Student: An isoleucine sits on a helix of my target, an RNA-binding protein from Bacillota, with charged residues nearby. My binder is a nanobody, and each chain is numbered sequentially.

Target: MKFIKPGVGETTRVLLRRVPYKILVKDLNDKSLDHIFILAKEKNVEVEQMDLKAYKCCGIIKNMKDI

Starting nanobody: QVQLVESGGGPVEAGGSLRLSCAASGRTDGIYPMAWFRQAPGKEREFLSVLRVKINRPSIADSVKGRFTMSRDPAKITVYLQMNGLKPEDTAVYYCAALSLDQRGGSKTFSMSMDWGQGTQVTVSS

The two are predicted to dock like this:
């Protein structure tokens, strides 16, 4: 699905450039994601913990109804 | 409830340096990422840096990398923003923020709250 931006780099870019629907995070205690948590809260974006196999986090751009 | 007090702002000539401080008080006994932001007149608030106070591992935004550095005082909950090579476009109100993660229970979502300082004005003249 092209509304999912996986990885720390893509998620950071999404948070800096627009307001994503939510952020999925593998480990809420991962120190490498501190900027993700700060940016998400600053933009009032929900963060949800989920078992993401290969990725530390994902940015969810929009619900399917916006396509 | 975390109270944040920023200091160190003021007027400075282009090419100069300033060191901003942000001291945290209140409920400071958890792990708190602390961050610096700035907002210039008529512009959106800009993220600058973040650091988890117990671990000295700062992350700096690309726009100020090489000029700004973030650090902490290991003896207290205080973070600093060292700003070198200041330019007129760095003129802004600089804000400190502290993020708290509520770790109650095994929910898929954690409560997050962010406390902000009142800001300190930095004015860079040419």
């Amino acid at each position: 699905m092209k509304f999912i931006k996986p990885g720390v780099g893509e998620t950071t870019r999404v948070l800096l450039r627009r307001v994503p629907y939510k952020i999925l995070v593998k480990d809420l205690n991962d120190k490498s994601l501190d900027h993700i948590f700060i940016l998400a809260k600053e933009k009032n974006v929900e963060v949800e913990q989920m078992d993401l196999k290969a990725y530390k986090c994902c940015g969810i751009i929009k619900n399917m109804k916006d396509i | 409830q975390v109270q944040l007090v920023e200091s160190g702002g003021g007027p400075v000539e282009a090419g100069g340096s300033l060191r901003l401080s942000c001291a945290a008080s209140g409920r400071t006994d958890g792990i708190y990422p602390m961050a610096w932001f700035r907002q210039a007149p008529g512009k959106e608030r800009e993220f600058l840096s973040v650091l988890r106070v117990k671990i000295n591992r700062p992350s700096i935004a690309d726009s100020v990398k090489g000029r700004f550095t973030m650090s902490r005082d290991p003896a207290k909950i205080t973070v600093y923003l060292q700003m070198n090579g200041l330019k007129p476009e760095d003129t802004a109100v600089y804000y400190c923020a502290a993020l708290s993660l509520d770790q109650r229970g095994g929910s898929k979502t954690f409560s997050m709250s962010m406390d902000w300082g009142q800001g300190t004005q930095v004015t860079v003249s040419s």

Tutor: That is target I38, which faces binder A35, F37 and F47. All the structures and effects we discuss come from a prediction model, and real binding may differ.

Student: Does L101I, in CDR3, make the nanobody a weaker binder?

Tutor: No, it is predicted to be stronger, and becomes the best design so far. Leucine only grazes target L28 and isoleucine makes no lasting contact, so the contacts leave the gain unexplained.

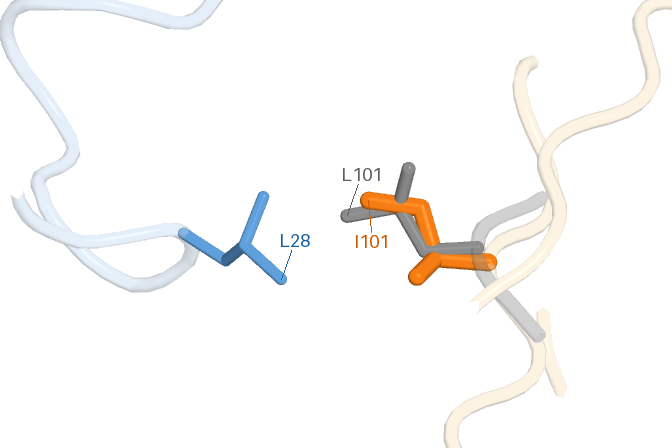
L101I near target L28, with the old side chain gray, the new one orange and target residues blue. In every panel, a dashed line is a polar contact in that particular model; only those that persist from model to model count as bonds in the text.

Student: Is R52H+S113Y better than the best design so far?

Tutor: No, it is predicted to be far poorer. In CDR2, R52 forms a salt bridge with target D34, lies against K31 and hydrogen-bonds to the N29 backbone, while S113 in CDR3 brushes target K41. The variant cannot be placed reliably. Shorter, mostly neutral histidine may lose that bridge, but the bulky tyrosine could also contribute.

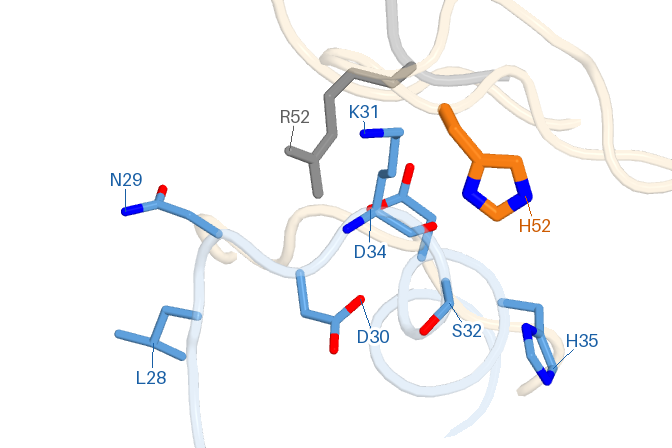
R52H, overlaid on the earlier design's pose, beside target L28 through S32, D34 and H35.

Student: Weaker or stronger with K108T?

Tutor: Neither, as modelled, so K108 stays. This CDR3 lysine skims target Q49, and threonine skims E48 and Q49. Such light contact seems to ask little of the side chain.

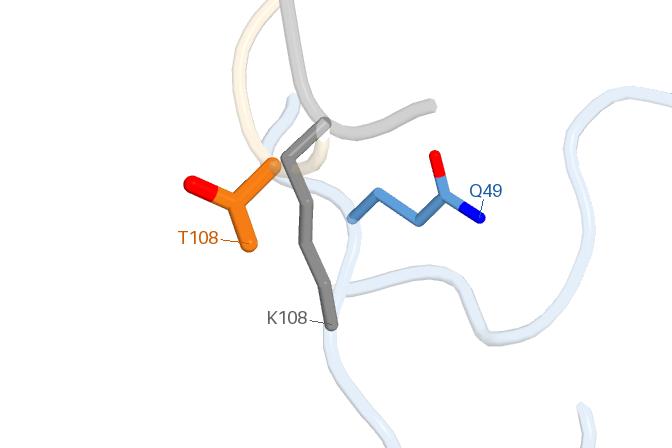
K108T beside target Q49.

Student: How does Y32F+R52M compare in affinity?

Tutor: It is expected to fall far short. In CDR1, Y32 hydrogen-bonds to target N29, whereas phenylalanine has no stable contact. Uncharged M52 loses arginine's salt bridge and backbone bond, only grazing target K31, S32, D34 and H35. Binder L99 gains contact with target I38, but that apparently cannot make up for the lost polar interactions.

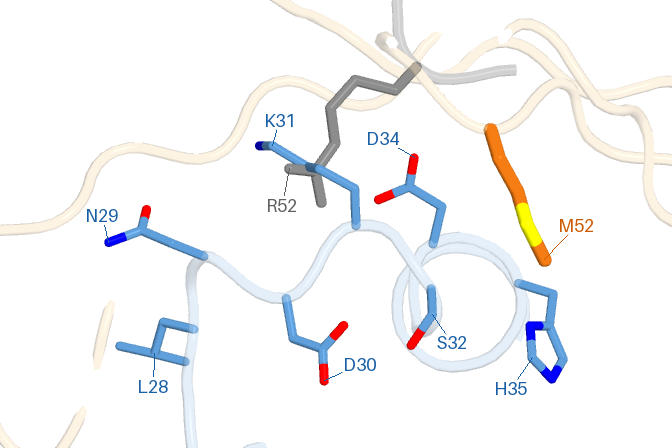
R52M beside target L28 through S32, D34 and H35.

Student: Does Y32F+P33L hurt or help?

Tutor: It helps in the prediction, and both mutations carry forward. F32 trades the bond to target N29 for packing against target F37. L33 keeps proline's contacts with target D34 and I38 and also reaches F37. Binder V50 now meets target I38, and R52 bonds to the target's L28 backbone. CDR1 plausibly covers the helix's hydrophobic face better, though neither mutation can take sole credit.

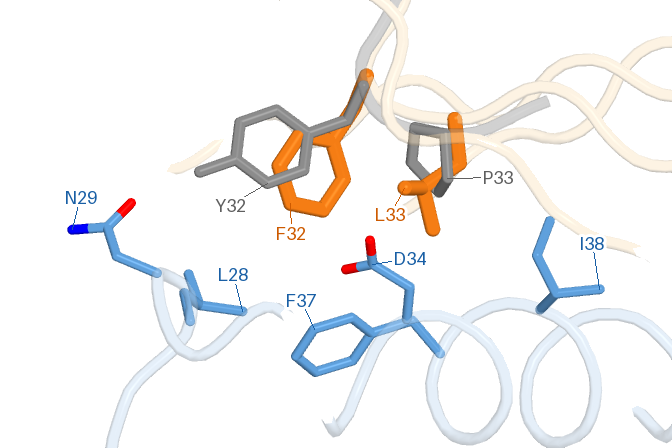
Y32F and P33L with target L28, N29, D34, F37 and I38.

Student: I wonder whether L99F weakens binding.

Tutor: Yes, the predicted binding is much weaker. Both side chains at this CDR3 position touch target F37, I38 and K41. Elsewhere, binder R52 gains a bond to the target's D30 backbone, and binder I55 leaves target K31. Perhaps the larger ring shifts the fit.

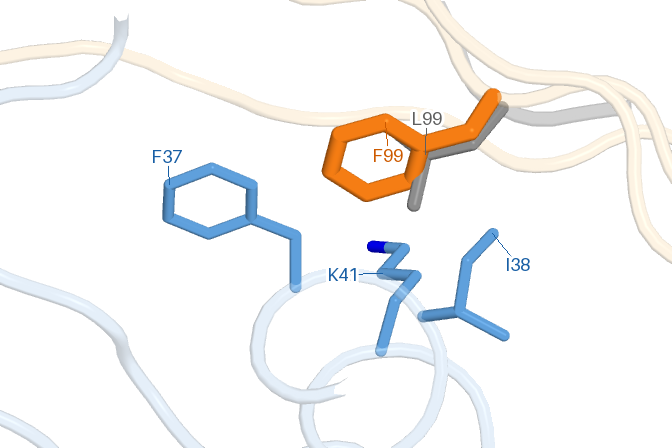
L99F against target F37, I38 and K41.

Student: Is L33G+I55W an improvement?

Tutor: No, it is computed to be far poorer. Glycine gives up leucine's packing on target D34, F37 and I38. Tryptophan, in CDR2, keeps isoleucine's contact with target K31. Binder F110 picks up target V25, but R52 loses touch with target K31 and the N29 backbone. I suspect the gap left at position 33, although the mutations are not separated.

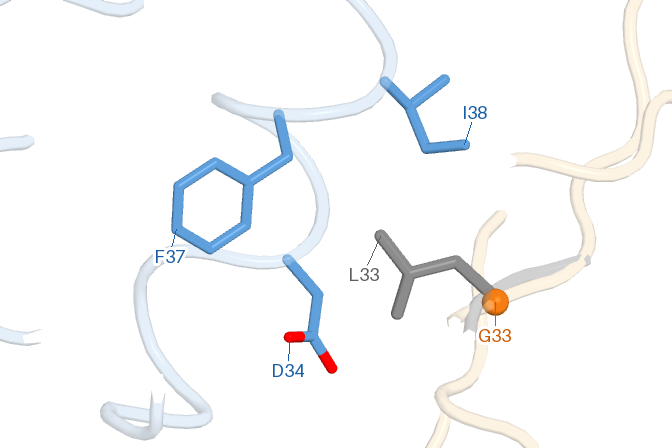
L33G facing target D34, F37 and I38.

Student: L33I+R57M: weaker or stronger?

Tutor: Much weaker, by prediction. I33 touches the same target residues as leucine, and M57 in CDR2 still meets target K31 while removing a positive charge beside it. The contacts do not explain this. Isoleucine's branching near the backbone may fit poorly, or R57 may matter in some unseen way.

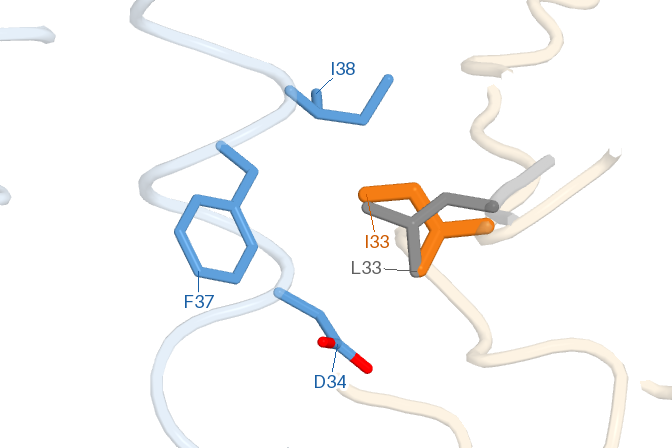
L33I against target D34, F37 and I38.

Student: How does F32L compare with the best design so far?

Tutor: It matches it closely in predicted affinity, and F32 stays. Leucine loses the ring's contact with target F37, and binder R52 loses its contacts with target N29. That suggests neither is essential.

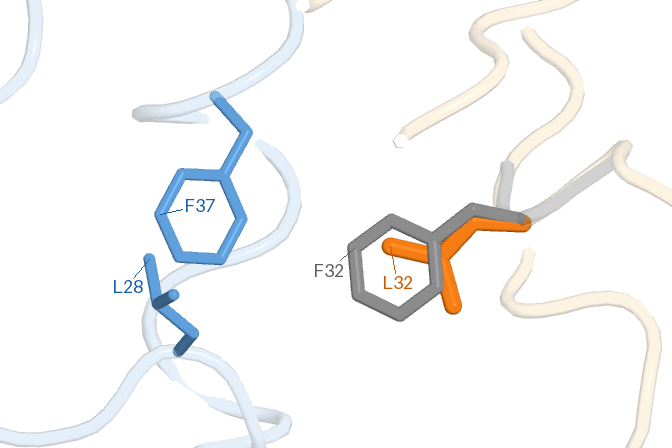
F32L near target L28 and F37.

Student: Tell me whether L99I hurts or helps.

Tutor: It is predicted to hurt badly. Isoleucine keeps target I38 and K41 but loses target F37. Phenylalanine keeps that contact and also fares badly, so I infer that leucine's particular shape matters more than hydrophobicity alone.

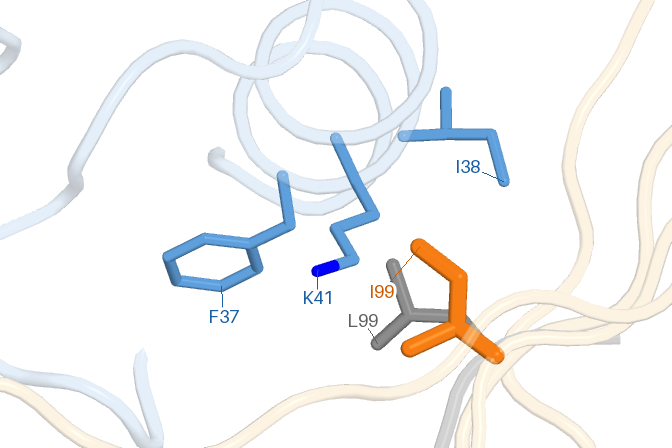
L99I with target F37, I38 and K41.

Student: Does I55L make a weaker binder?

Tutor: Not weaker, just about equivalent in the model, so I55 remains. Both isomers rest against target K31, whose flexible side chain probably accommodates either.

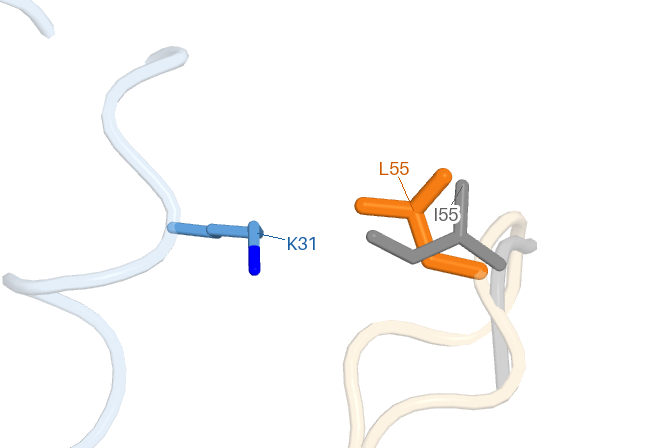
I55L beside target K31.

Student: Is the L99F+F110A version better?

Tutor: No, it is expected to be far poorer. L99 normally meets target F37, I38 and K41, and F110, also in CDR3, meets target L28 and V47. With both changed, no reliable binding arrangement emerges. L99F is already costly alone, so alanine's share is unclear.

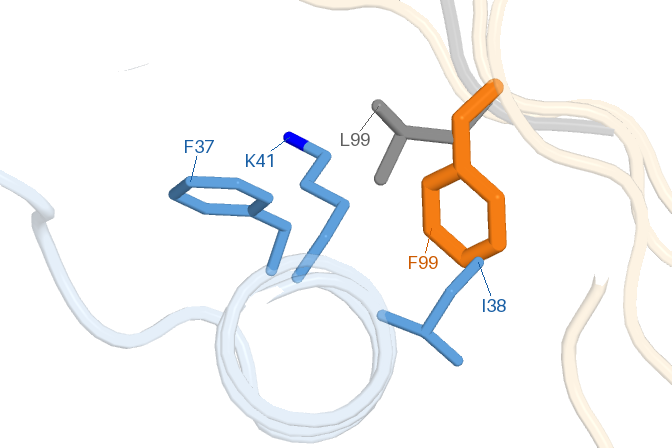
L99F, overlaid on the earlier design's pose, with target F37, I38 and K41.

Student: Weaker or stronger with I55S?

Tutor: Neither, the prediction says, and I55 again stays. Serine still touches target K31, although binder R57 no longer does. Position 55 apparently does not need a large hydrophobic group.

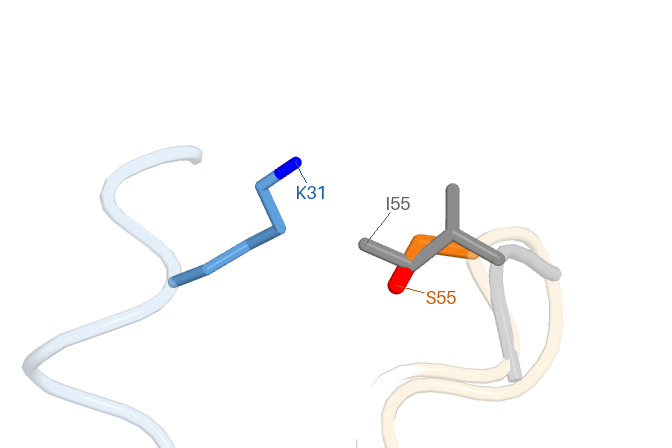
I55S beside target K31.

Student: How does the affinity of F110L+M112L compare?

Tutor: It is predicted to outperform the best design so far, and replaces it. L110 trades target L28 for target F37, still touches V47, and adds a backbone-to-backbone hydrogen bond with it. L112 keeps methionine's backbone bond to target K41 and its contact with V47, but stops packing against K41. Binder T109 gains a bond to target E46, while R52 loses its bond to N29. The paired leucines may seat CDR3 better along the target's strand.

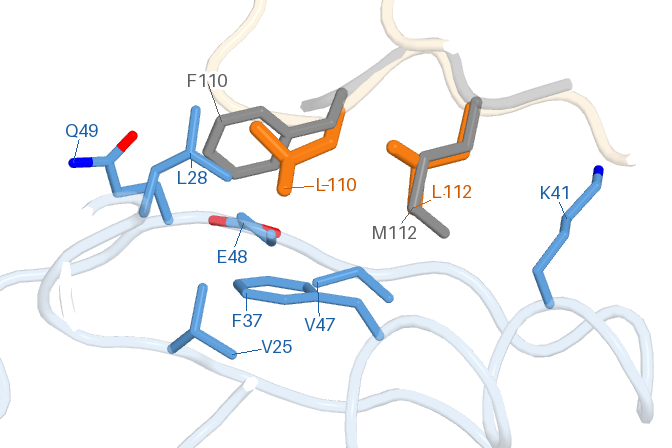
F110L and M112L with target V25, L28, F37, K41, V47, E48 and Q49.

Student: Does R52N hurt or help?

Tutor: It hurts greatly, as modelled. Arginine bridges to target D34, bonds to the L28 backbone and lies against N29 and K31. Short, neutral asparagine merely brushes K31 and D34. This lone mutation shows that R52 matters in the predictions, probably for both reach and charge, consistent with the histidine and methionine variants.

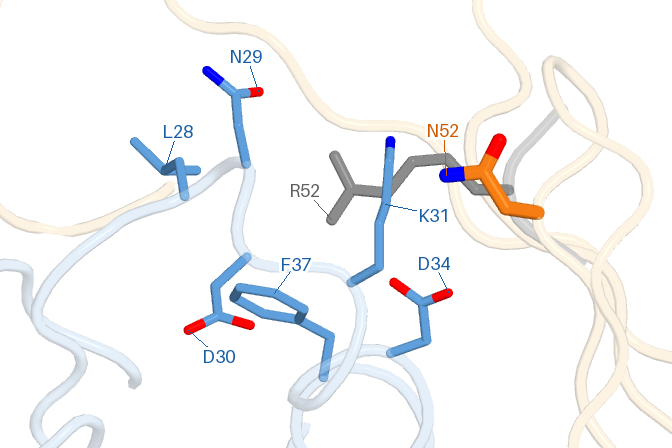
R52N with target L28 through K31, D34 and F37.

Student: Would D102S+K108T weaken binding?

Tutor: No, it is predicted to be roughly equivalent, and is not kept. Neither residue at CDR3 position 102 holds a contact. T108 retains lysine's packing on target E48 and backbone bond with Q49, and adds a hydrogen bond to E48. Other gains include binder Q103 bonding to target Q49 and I101 touching target F37, but T109 loses its bond to target E46. Extra contacts need not bring a net gain.

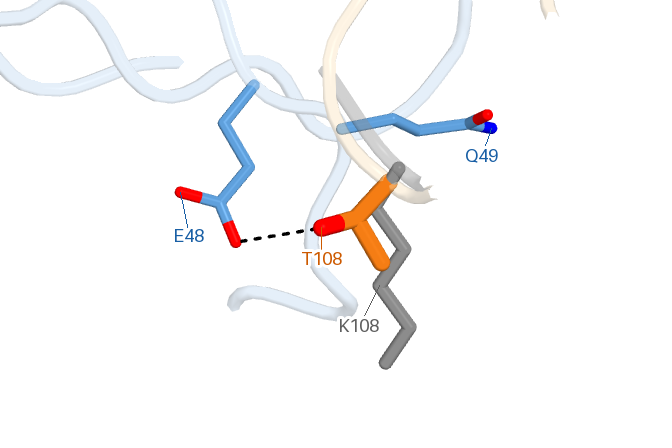
K108T beside target E48 and Q49.

Student: Which design is best overall?

Tutor: The one carrying Y32F+P33L+L101I+F110L+M112L. It is predicted to bind far better than the starting nanobody, with a confidently modelled interface.

Final nanobody: QVQLVESGGGPVEAGGSLRLSCAASGRTDGIFLMAWFRQAPGKEREFLSVLRVKINRPSIADSVKGRFTMSRDPAKITVYLQMNGLKPEDTAVYYCAALSIDQRGGSKTLSLSMDWGQGTQVTVSS

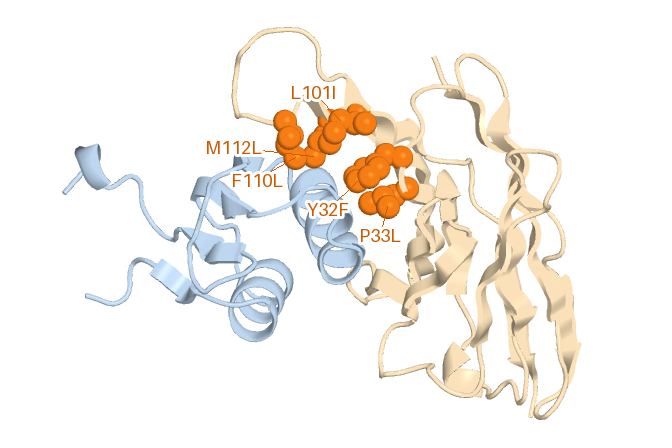
The final complex, with the target pale blue, the binder pale orange and side chains that differ from the start as orange spheres.

Student: What does this target want from a binder?

Tutor: The predictions favor a well-fitted hydrophobic cover over target F37 and I38, supplied by binder L33 and L99 with support from A35, F37, F47 and V50. Beside it, they favor a long, positive side chain, binder R52, paired with target D34. Binder R45 similarly pairs with target E42, though no step probes it. Along the strand, they favor binder L110 and L112 together against target V47, with backbone hydrogen bonds to target K41, V47 and Q49.

Binder positions 55 and 108 look tolerant, and 32 accepts leucine as well as phenylalanine. The predictions argue against replacing R52 or putting phenylalanine or isoleucine at 99. They also disfavor glycine or isoleucine at 33, though each appears only alongside another mutation.